# Fitting a nanobody to the acidic surface of acyl carrier protein

The site on this bacterial acyl carrier protein is mostly helical, with hydrophobic side chains lying among many aspartates and glutamates. Covering the greasy parts means crowding the carboxylates, which are costly to take out of water unless they find new partners.

Target sequence: MSTFDKVKEVIVDKLGVEEDKIETSSSFVDDLGADSLDTVELIMQLEEEFGIEIPDESAEKMTTVQQAVDYIEENQ

Starting nanobody sequence: QVQLQESGGGLVQPGGSLRLSCAASGRIPSDELMSWFRQAPGKEREFVAVATSRRDRRFYADSVQGRFTVSRDDAKNTVYLQMNSLKPEDTAVYYCAIGDFRESLRDYDYWGQGTQVTVSA

Backbone model:
Amino acid sequence: MSTFDKVKEVIVDKLGVEEDKIETSSSFVDDLGADSLDTVELIMQLEEEFGIEIPDESAEKMTTVQQAVDYIEENQ
Amino acid sequence: QVQLQESGGGLVQPGGSLRLSCAASGRIPSDELMSWFRQAPGKEREFVAVATSRRDRRFYADSVQGRFTVSRDDAKNTVYLQMNSLKPEDTAVYYCAIGDFRESLRDYDYWGQGTQVTVSA
Repeated sequence: MSTFDKVKEVIVDKLGVEEDKIETSSSFVDDLGADSLDTVELIMQLEEEFGIEIPDESAEKMTTVQQAVDYIEENQ
Repeated sequence: QVQLQESGGGLVQPGGSLRLSCAASGRIPSDELMSWFRQAPGKEREFVAVATSRRDRRFYADSVQGRFTVSRDDAKNTVYLQMNSLKPEDTAVYYCAIGDFRESLRDYDYWGQGTQVTVSA
């Protein structure tokens, strides 16, 4: 599975949005409806799923799905 | 089954400090999140802080950032909430809760009974 496919599965699991509503340009807060607790859960699940660390500074810059995918691919 | 007991609440003046404790007993998941929520009269329960066991990560609601500190003592299965610079708006019943980040945390599996914090002149 691609990085995007795995990230999409995490988003579906944590936010409960339909898979076909998730695009690489989607904003977690503005488009997918994440609140602050959702964001914490997303960051932590991404760290576990990919075996990486996401510092707070990097997490603040990850406002879209593509940004999360890019970070993960750069830090594996 | 996990049981949670909060303690340390009380009456305090604005600008004061309190330290809450939440002791957990029973079998606790190894990758659990131990969280603090609060509920003021007539308001919905809101997230305050969370501490993880595995990576020692800590997150805070914006309203308490810089004033509250969450910490854990895994040997005692206890989470603490140090509350400094308290404001009347912090008046609420404070609850601790345990969840697992691999599952949805909207409905935490285990909740304490709460401890009252009252901040008034």

All structures and changes in binding here come from a model's assessment of each interface, not from measurements. Numbering is sequential along each chain, without an antibody numbering scheme. Residues belong to the nanobody unless marked as the target's. Each candidate is built on and compared with the reference, the best design so far.

## 1. F59G

F59 sits in CDR2, and its contacts are unknown because the starting design cannot be placed reliably. The candidate is a better predicted binder and becomes the reference. G59 just grazes target S36, so removing the ring probably lets the loop approach the helix.

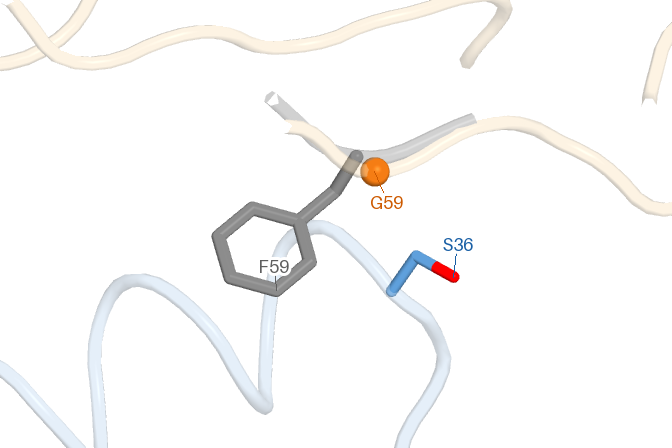
F59G near target S36, with the old binder overlaid on the new pose, the old side chain gray, the new one orange and target residues blue. Each close-up shows one of several predicted models, with close polar atoms joined by dashes; a bond that most other predictions lack is treated as absent in the text.

## 2. E32K, D56G, G59F

E32 in CDR1 has no stable contact, while D56 and G59 brush target D56 and S36, respectively. The result is a far poorer predicted binder with no reliable pose. The returning ring at 59 is a natural suspect, though the other replacements may contribute.

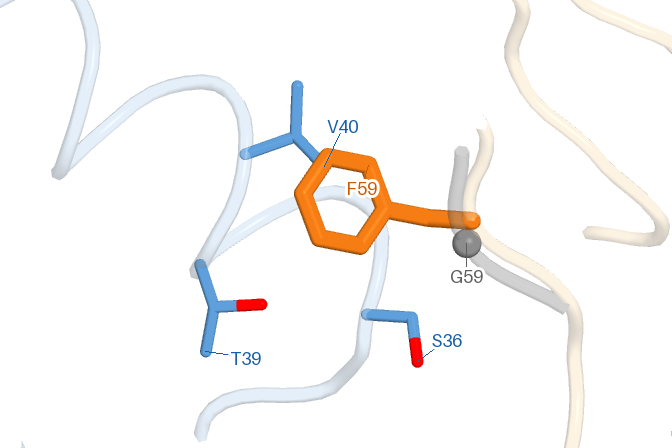
G59F overlaid on the earlier design's pose, near target S36, T39 and V40.

## 3. R55H, L105R, D109Q

R55 in CDR2 forms salt bridges with target E47 and E53. In CDR3, the L105 backbone hydrogen-bonds to target E41, and D109 makes no lasting contact. This candidate is a better predicted binder, and all three replacements carry forward.

H55 hydrogen-bonds to target E47, while Q109 stays free. R105 lies against target L37 and takes over from R106 in pairing with target D35 and D38. Y108 gains a hydrogen bond to target E41. A rearranged, more positive CDR3 plausibly suits the acidic surface, but no replacement is isolated.

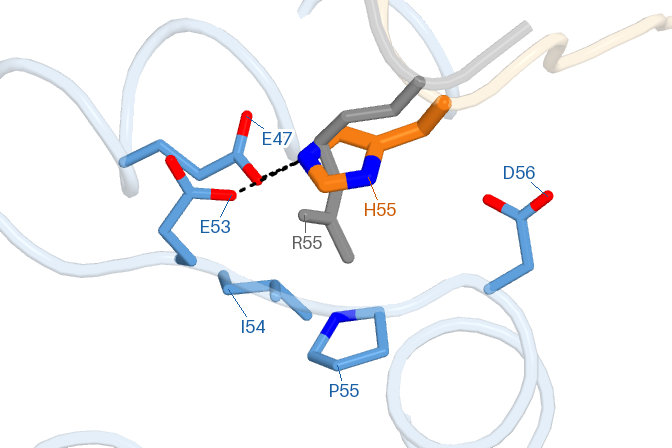
R55H beside target E47, E53 and D56.

## 4. D31Y, L33F, S35G

In CDR1, L33 rests against target E41 and M44, while D31 and S35 skim target M44 and L37, respectively. Together the replacements give a much poorer predicted binder. None of the new residues holds a contact, suggesting that the changed sizes spoil the loop's fit.

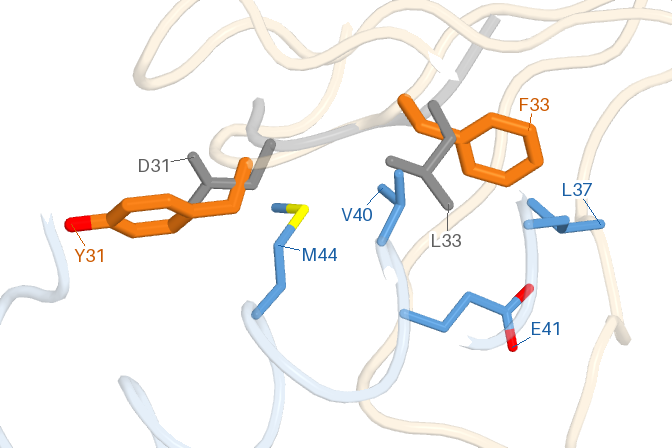
L33F and D31Y near target L37, V40, E41 and M44.

## 5. V50G, H55K, D56S

In CDR2, V50 covers target L37 and V40, H55 bonds to target E47, and D56 grazes target D56. The candidate is a far poorer predicted binder, and its placement becomes uncertain. Losing valine's hydrophobic contact may be responsible, despite the more complementary charge.

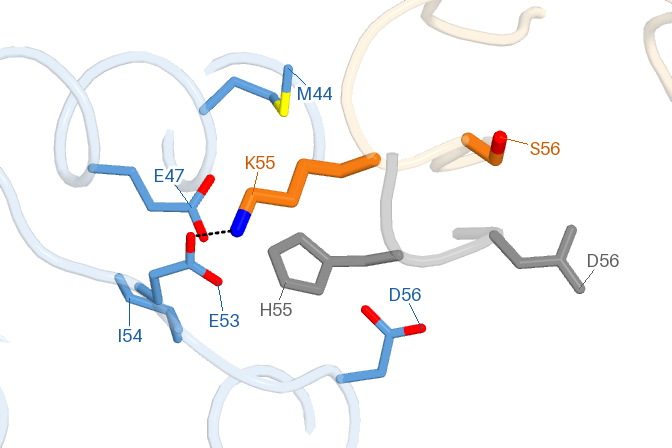
H55K and D56S near target E47, E53 and D56.

## 6. R57Y

R57 in CDR2 pairs with target E47 and D56 and hydrogen-bonds to the target I54 backbone. Tyrosine makes this a poorer predicted binder. Y57 and L33 now contact target V40, which apparently does not repay the lost polar network.

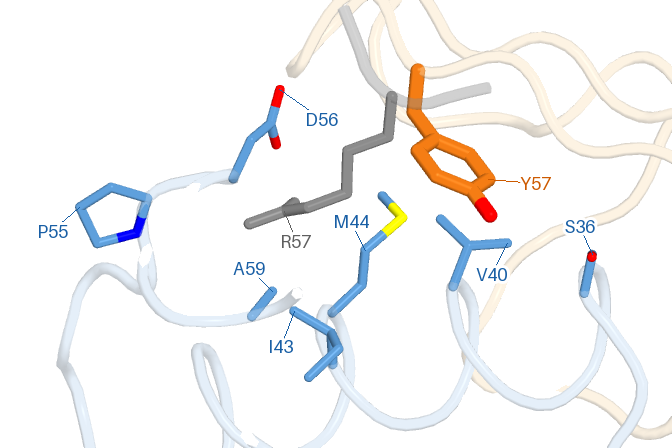
R57Y near target V40, I43, M44 and D56.

## 7. H55Y, D56E, R57F

H55 bonds to target E47, D56 lightly meets target D56, and R57 links target E47, I54 and D56. As a predicted binder, the candidate is about level with the reference, which stays.

Y55 keeps the bond to target E47 and leans on target D56, to which the E56 backbone also bonds. F57 meets target V40. These gains may offset the missing arginine.

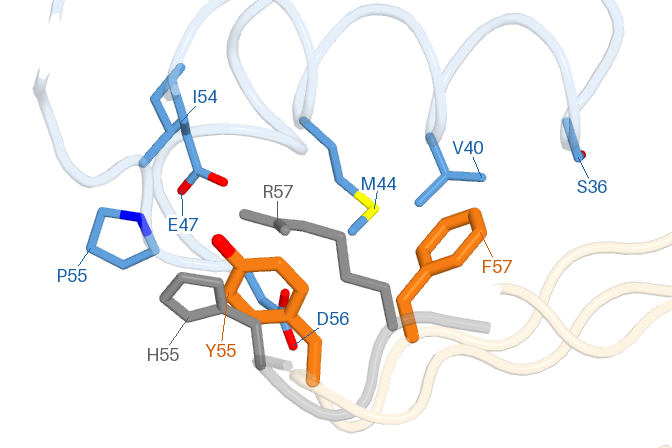
R57F and H55Y near target V40, E47 and D56.

## 8. S35N, Y108F

S35 skims target L37, and Y108 hydrogen-bonds to target E41. The pair yields a better predicted binder, which becomes the reference.

N35 remains a glancing contact, while F108 settles against target L37. S104 now bonds to target E41, and R106 replaces R105 at target D35 and also covers target L37. Losing the hydroxyl may free the ring for a more hydrophobic setting, although N35 could share the credit.

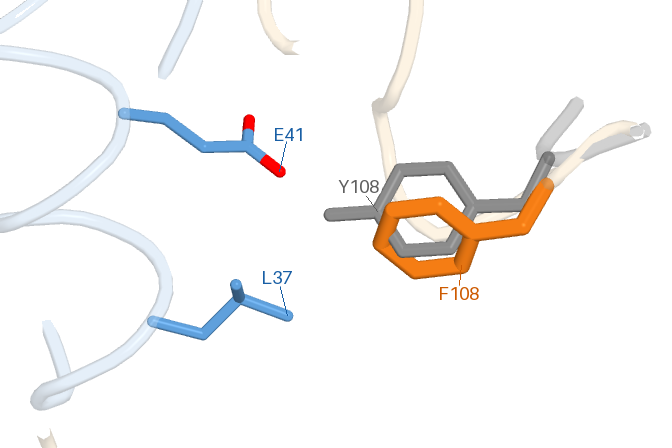
Y108F beside target L37 and E41.

## 9. R105N

R105 now hydrogen-bonds to the target D13 backbone. With asparagine, the design is a poorer predicted binder. N105 finds no stable partner, probably because it is too short, and the positive charge is gone too.

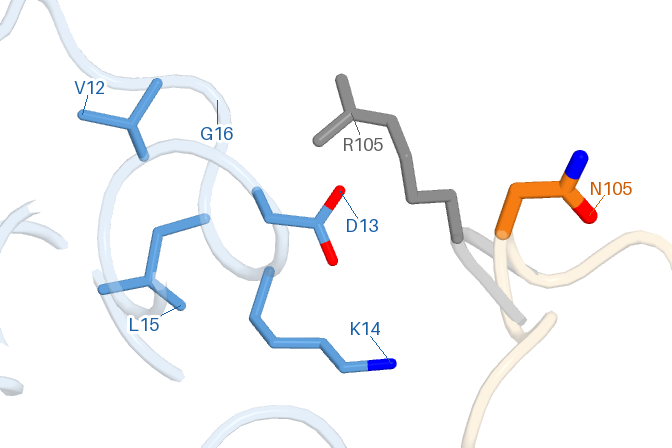
R105N near target V12, D13 and K14.

## 10. R54I, G59Y, F101Y

In CDR2, R54 pairs with target E47 and G59 grazes target S36. F101 in CDR3 lies across target M44, Q45 and E48, with its backbone bonded to target K14. A far poorer predicted binder results, with no dependable pose. A lost salt bridge, crowding at 59 and the added hydroxyl at 101 are all possible causes.

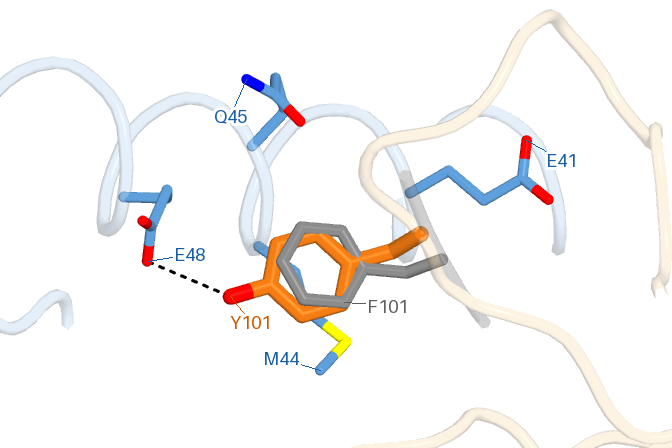
F101Y near target E41, M44, Q45 and E48.

## 11. F101A

The F101 ring spans target M44, Q45 and E48. Cutting it back makes a much poorer predicted binder. A101 keeps the backbone bond to target K14 and touches target E41 and M44, but a methyl group presumably buries too little of the helix.

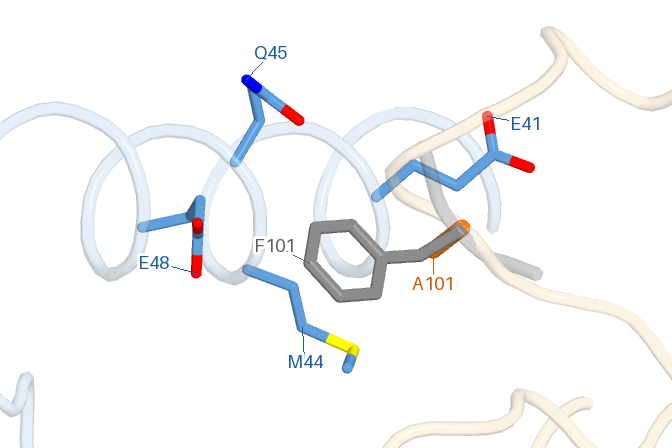
F101A near target E41, M44, Q45 and E48.

## 12. S104Q

S104 in CDR3 hydrogen-bonds to target E41. The glutamine version is a poorer predicted binder. Q104 has no lasting contact, although R105 gains a salt bridge to target D38. The bond to target E41 seems to need serine's short reach.

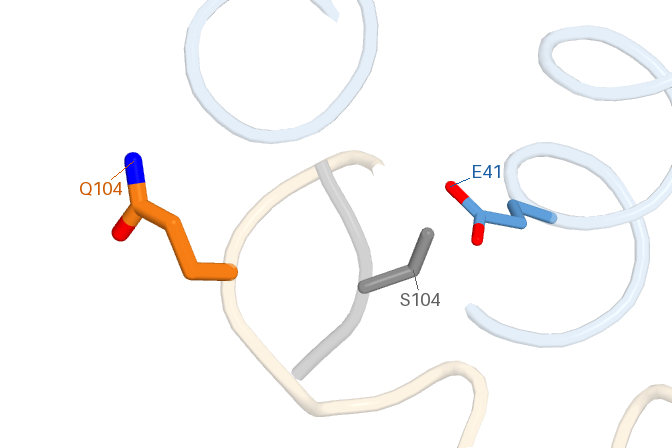
S104Q beside target E41.

## 13. R57Y, F108Y

R57 engages target E47, I54 and D56, while F108 rests on target L37. This combination is a poorer predicted binder. Y57 meets target V40, and Y108 takes target E41 back from S104 as R106 leaves target D35 and L37. Both the lost charge and the shifted CDR3 may matter.

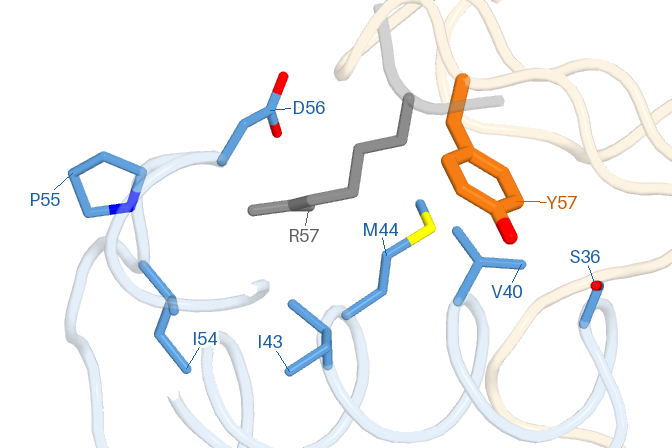
R57Y near target V40, I43, I54 and D56.

## 14. R57Y, R58K

R57 holds target E47, I54 and D56, whereas neighboring R58 has no stable partner. The candidate is a poorer predicted binder. K58 stays free, while Y57 bonds to the target I54 backbone and contacts target V40, I43, M44 and D56. Even this broad packing apparently falls short of the salt bridges.

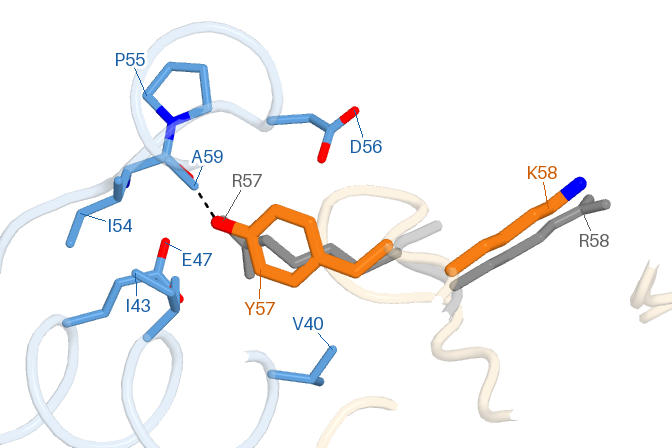
R57Y and R58K near target V40, I43, E47 and D56.

## 15. R106G

R106 in CDR3 pairs with target D35 and D38 and covers target L37. Glycine leaves a far poorer predicted binder. G106 has no stable contact, and S104 loses target E41. R105 takes over the vacated partners, so part of the cost may come from a more flexible loop.

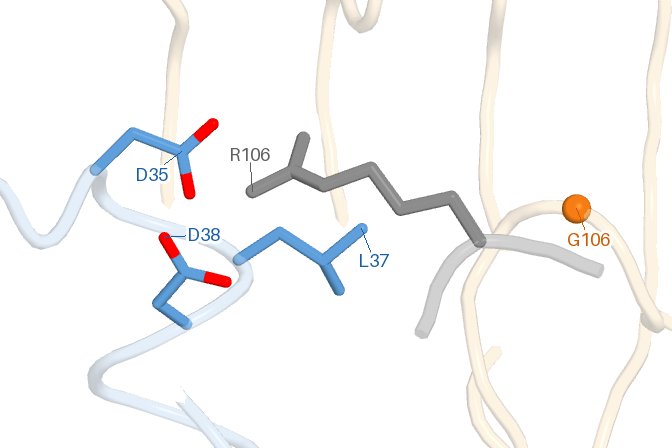
R106G near target D35, L37 and D38.

## 16. R57Y, R106Y

R57 pairs with target E47 and D56, and R106 with target D35 and D38. Replacing both gives a predicted binder comparable to the reference, which is retained.

Y57 spreads over target V40, I43, M44, D56 and A59 and bonds to the target I54 backbone. Y106 makes no steady contact, and R105 moves to target D35 and L37. The contacts do not clearly explain why this fares better than the other R57Y candidates.

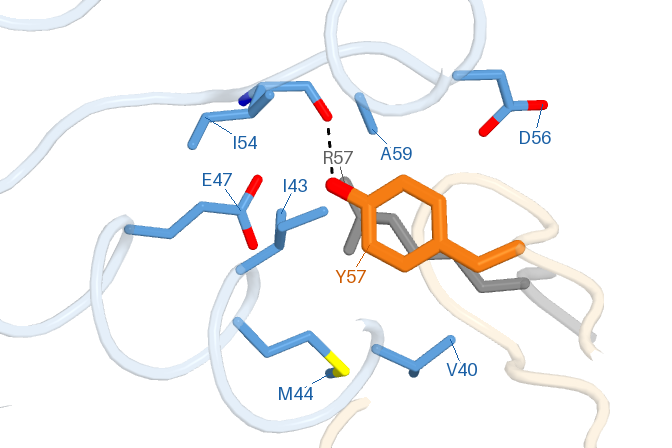
R57Y near target V40, I43, M44 and A59.

## 17. R57H, G59T, R106E

R57 and R106 both pair with target carboxylates, and G59 skims target S36. The candidate is a much poorer predicted binder. H57 bonds to target D56, T59 presses on target S36 and V40, and E106 finds no partner. Charge repulsion at 106 and crowding at 59 are plausible but cannot be separated.

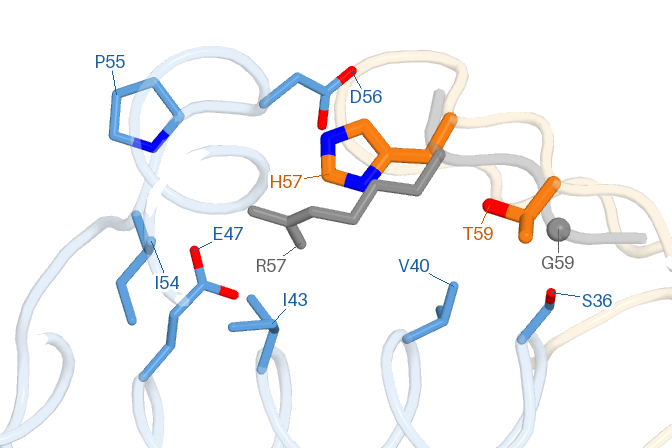
R57H and G59T near target S36, V40 and D56.

## 18. S104N

The S104 hydroxyl bonds to target E41. Asparagine here makes a poorer predicted binder. Like glutamine, it holds no contact, which suggests that geometry matters as well as polarity.

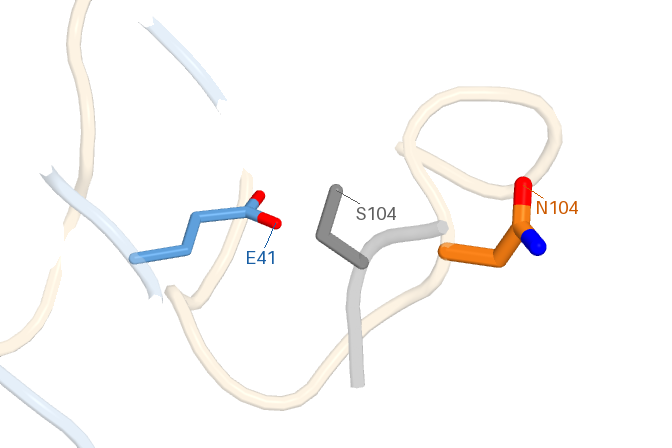
S104N beside target E41.

## 19. S104K, R106M

S104 bonds to target E41, and R106 engages target D35, L37 and D38. The outcome is a poorer predicted binder. K104 reaches the target D13 backbone instead, M106 has no lasting contact, and R105 shifts to target D35 and L37. Moving the positive charge apparently fails to replace the original arrangement.

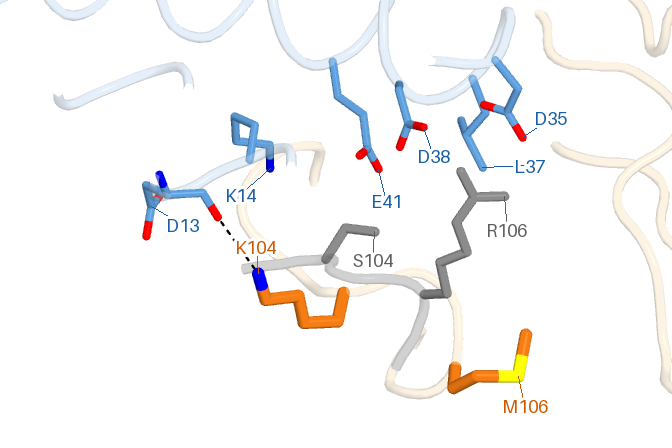
S104K and R106M near target D13, D35, D38 and E41.

## What this target wants

The best design is candidate 8, carrying S35N, R55H, F59G, L105R, Y108F and D109Q. It is a far better predicted binder than the start, with moderate confidence in the modelled interface.

Final sequence: QVQLQESGGGLVQPGGSLRLSCAASGRIPSDELMNWFRQAPGKEREFVAVATSRHDRRGYADSVQGRFTVSRDDAKNTVYLQMNSLKPEDTAVYYCAIGDFRESRRDFQYWGQGTQVTVSA

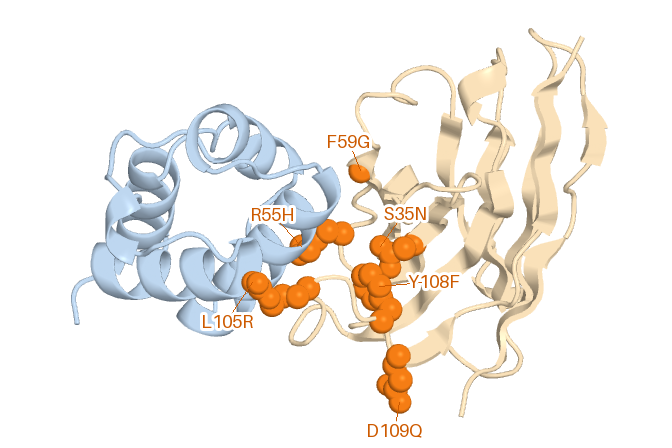
The final complex, with the target pale blue, the nanobody pale orange and side chains that differ from the start as orange spheres.

The predictions favor a hydrophobic center along the target helix. L33, V50, F108 and framework F47 together cover target L37, V40 and M44, while F101 supplies an important ring over target M44, Q45 and E48.

Around that center, they favor well-placed arginines: R54 and R57 at target E47, R57 also at target D56, R102 at target E48, R106 at target D35 and D38, and R105 at the target D13 backbone. Hydrogen bonds from H55 to target E47 and from the small S104 to target E41 complete the rim.

The modelled results argue against bulk at 59, longer side chains at 104, and trimming 101, 105 or 106. Aromatic replacements at 57 at best break even, and only alongside other changes.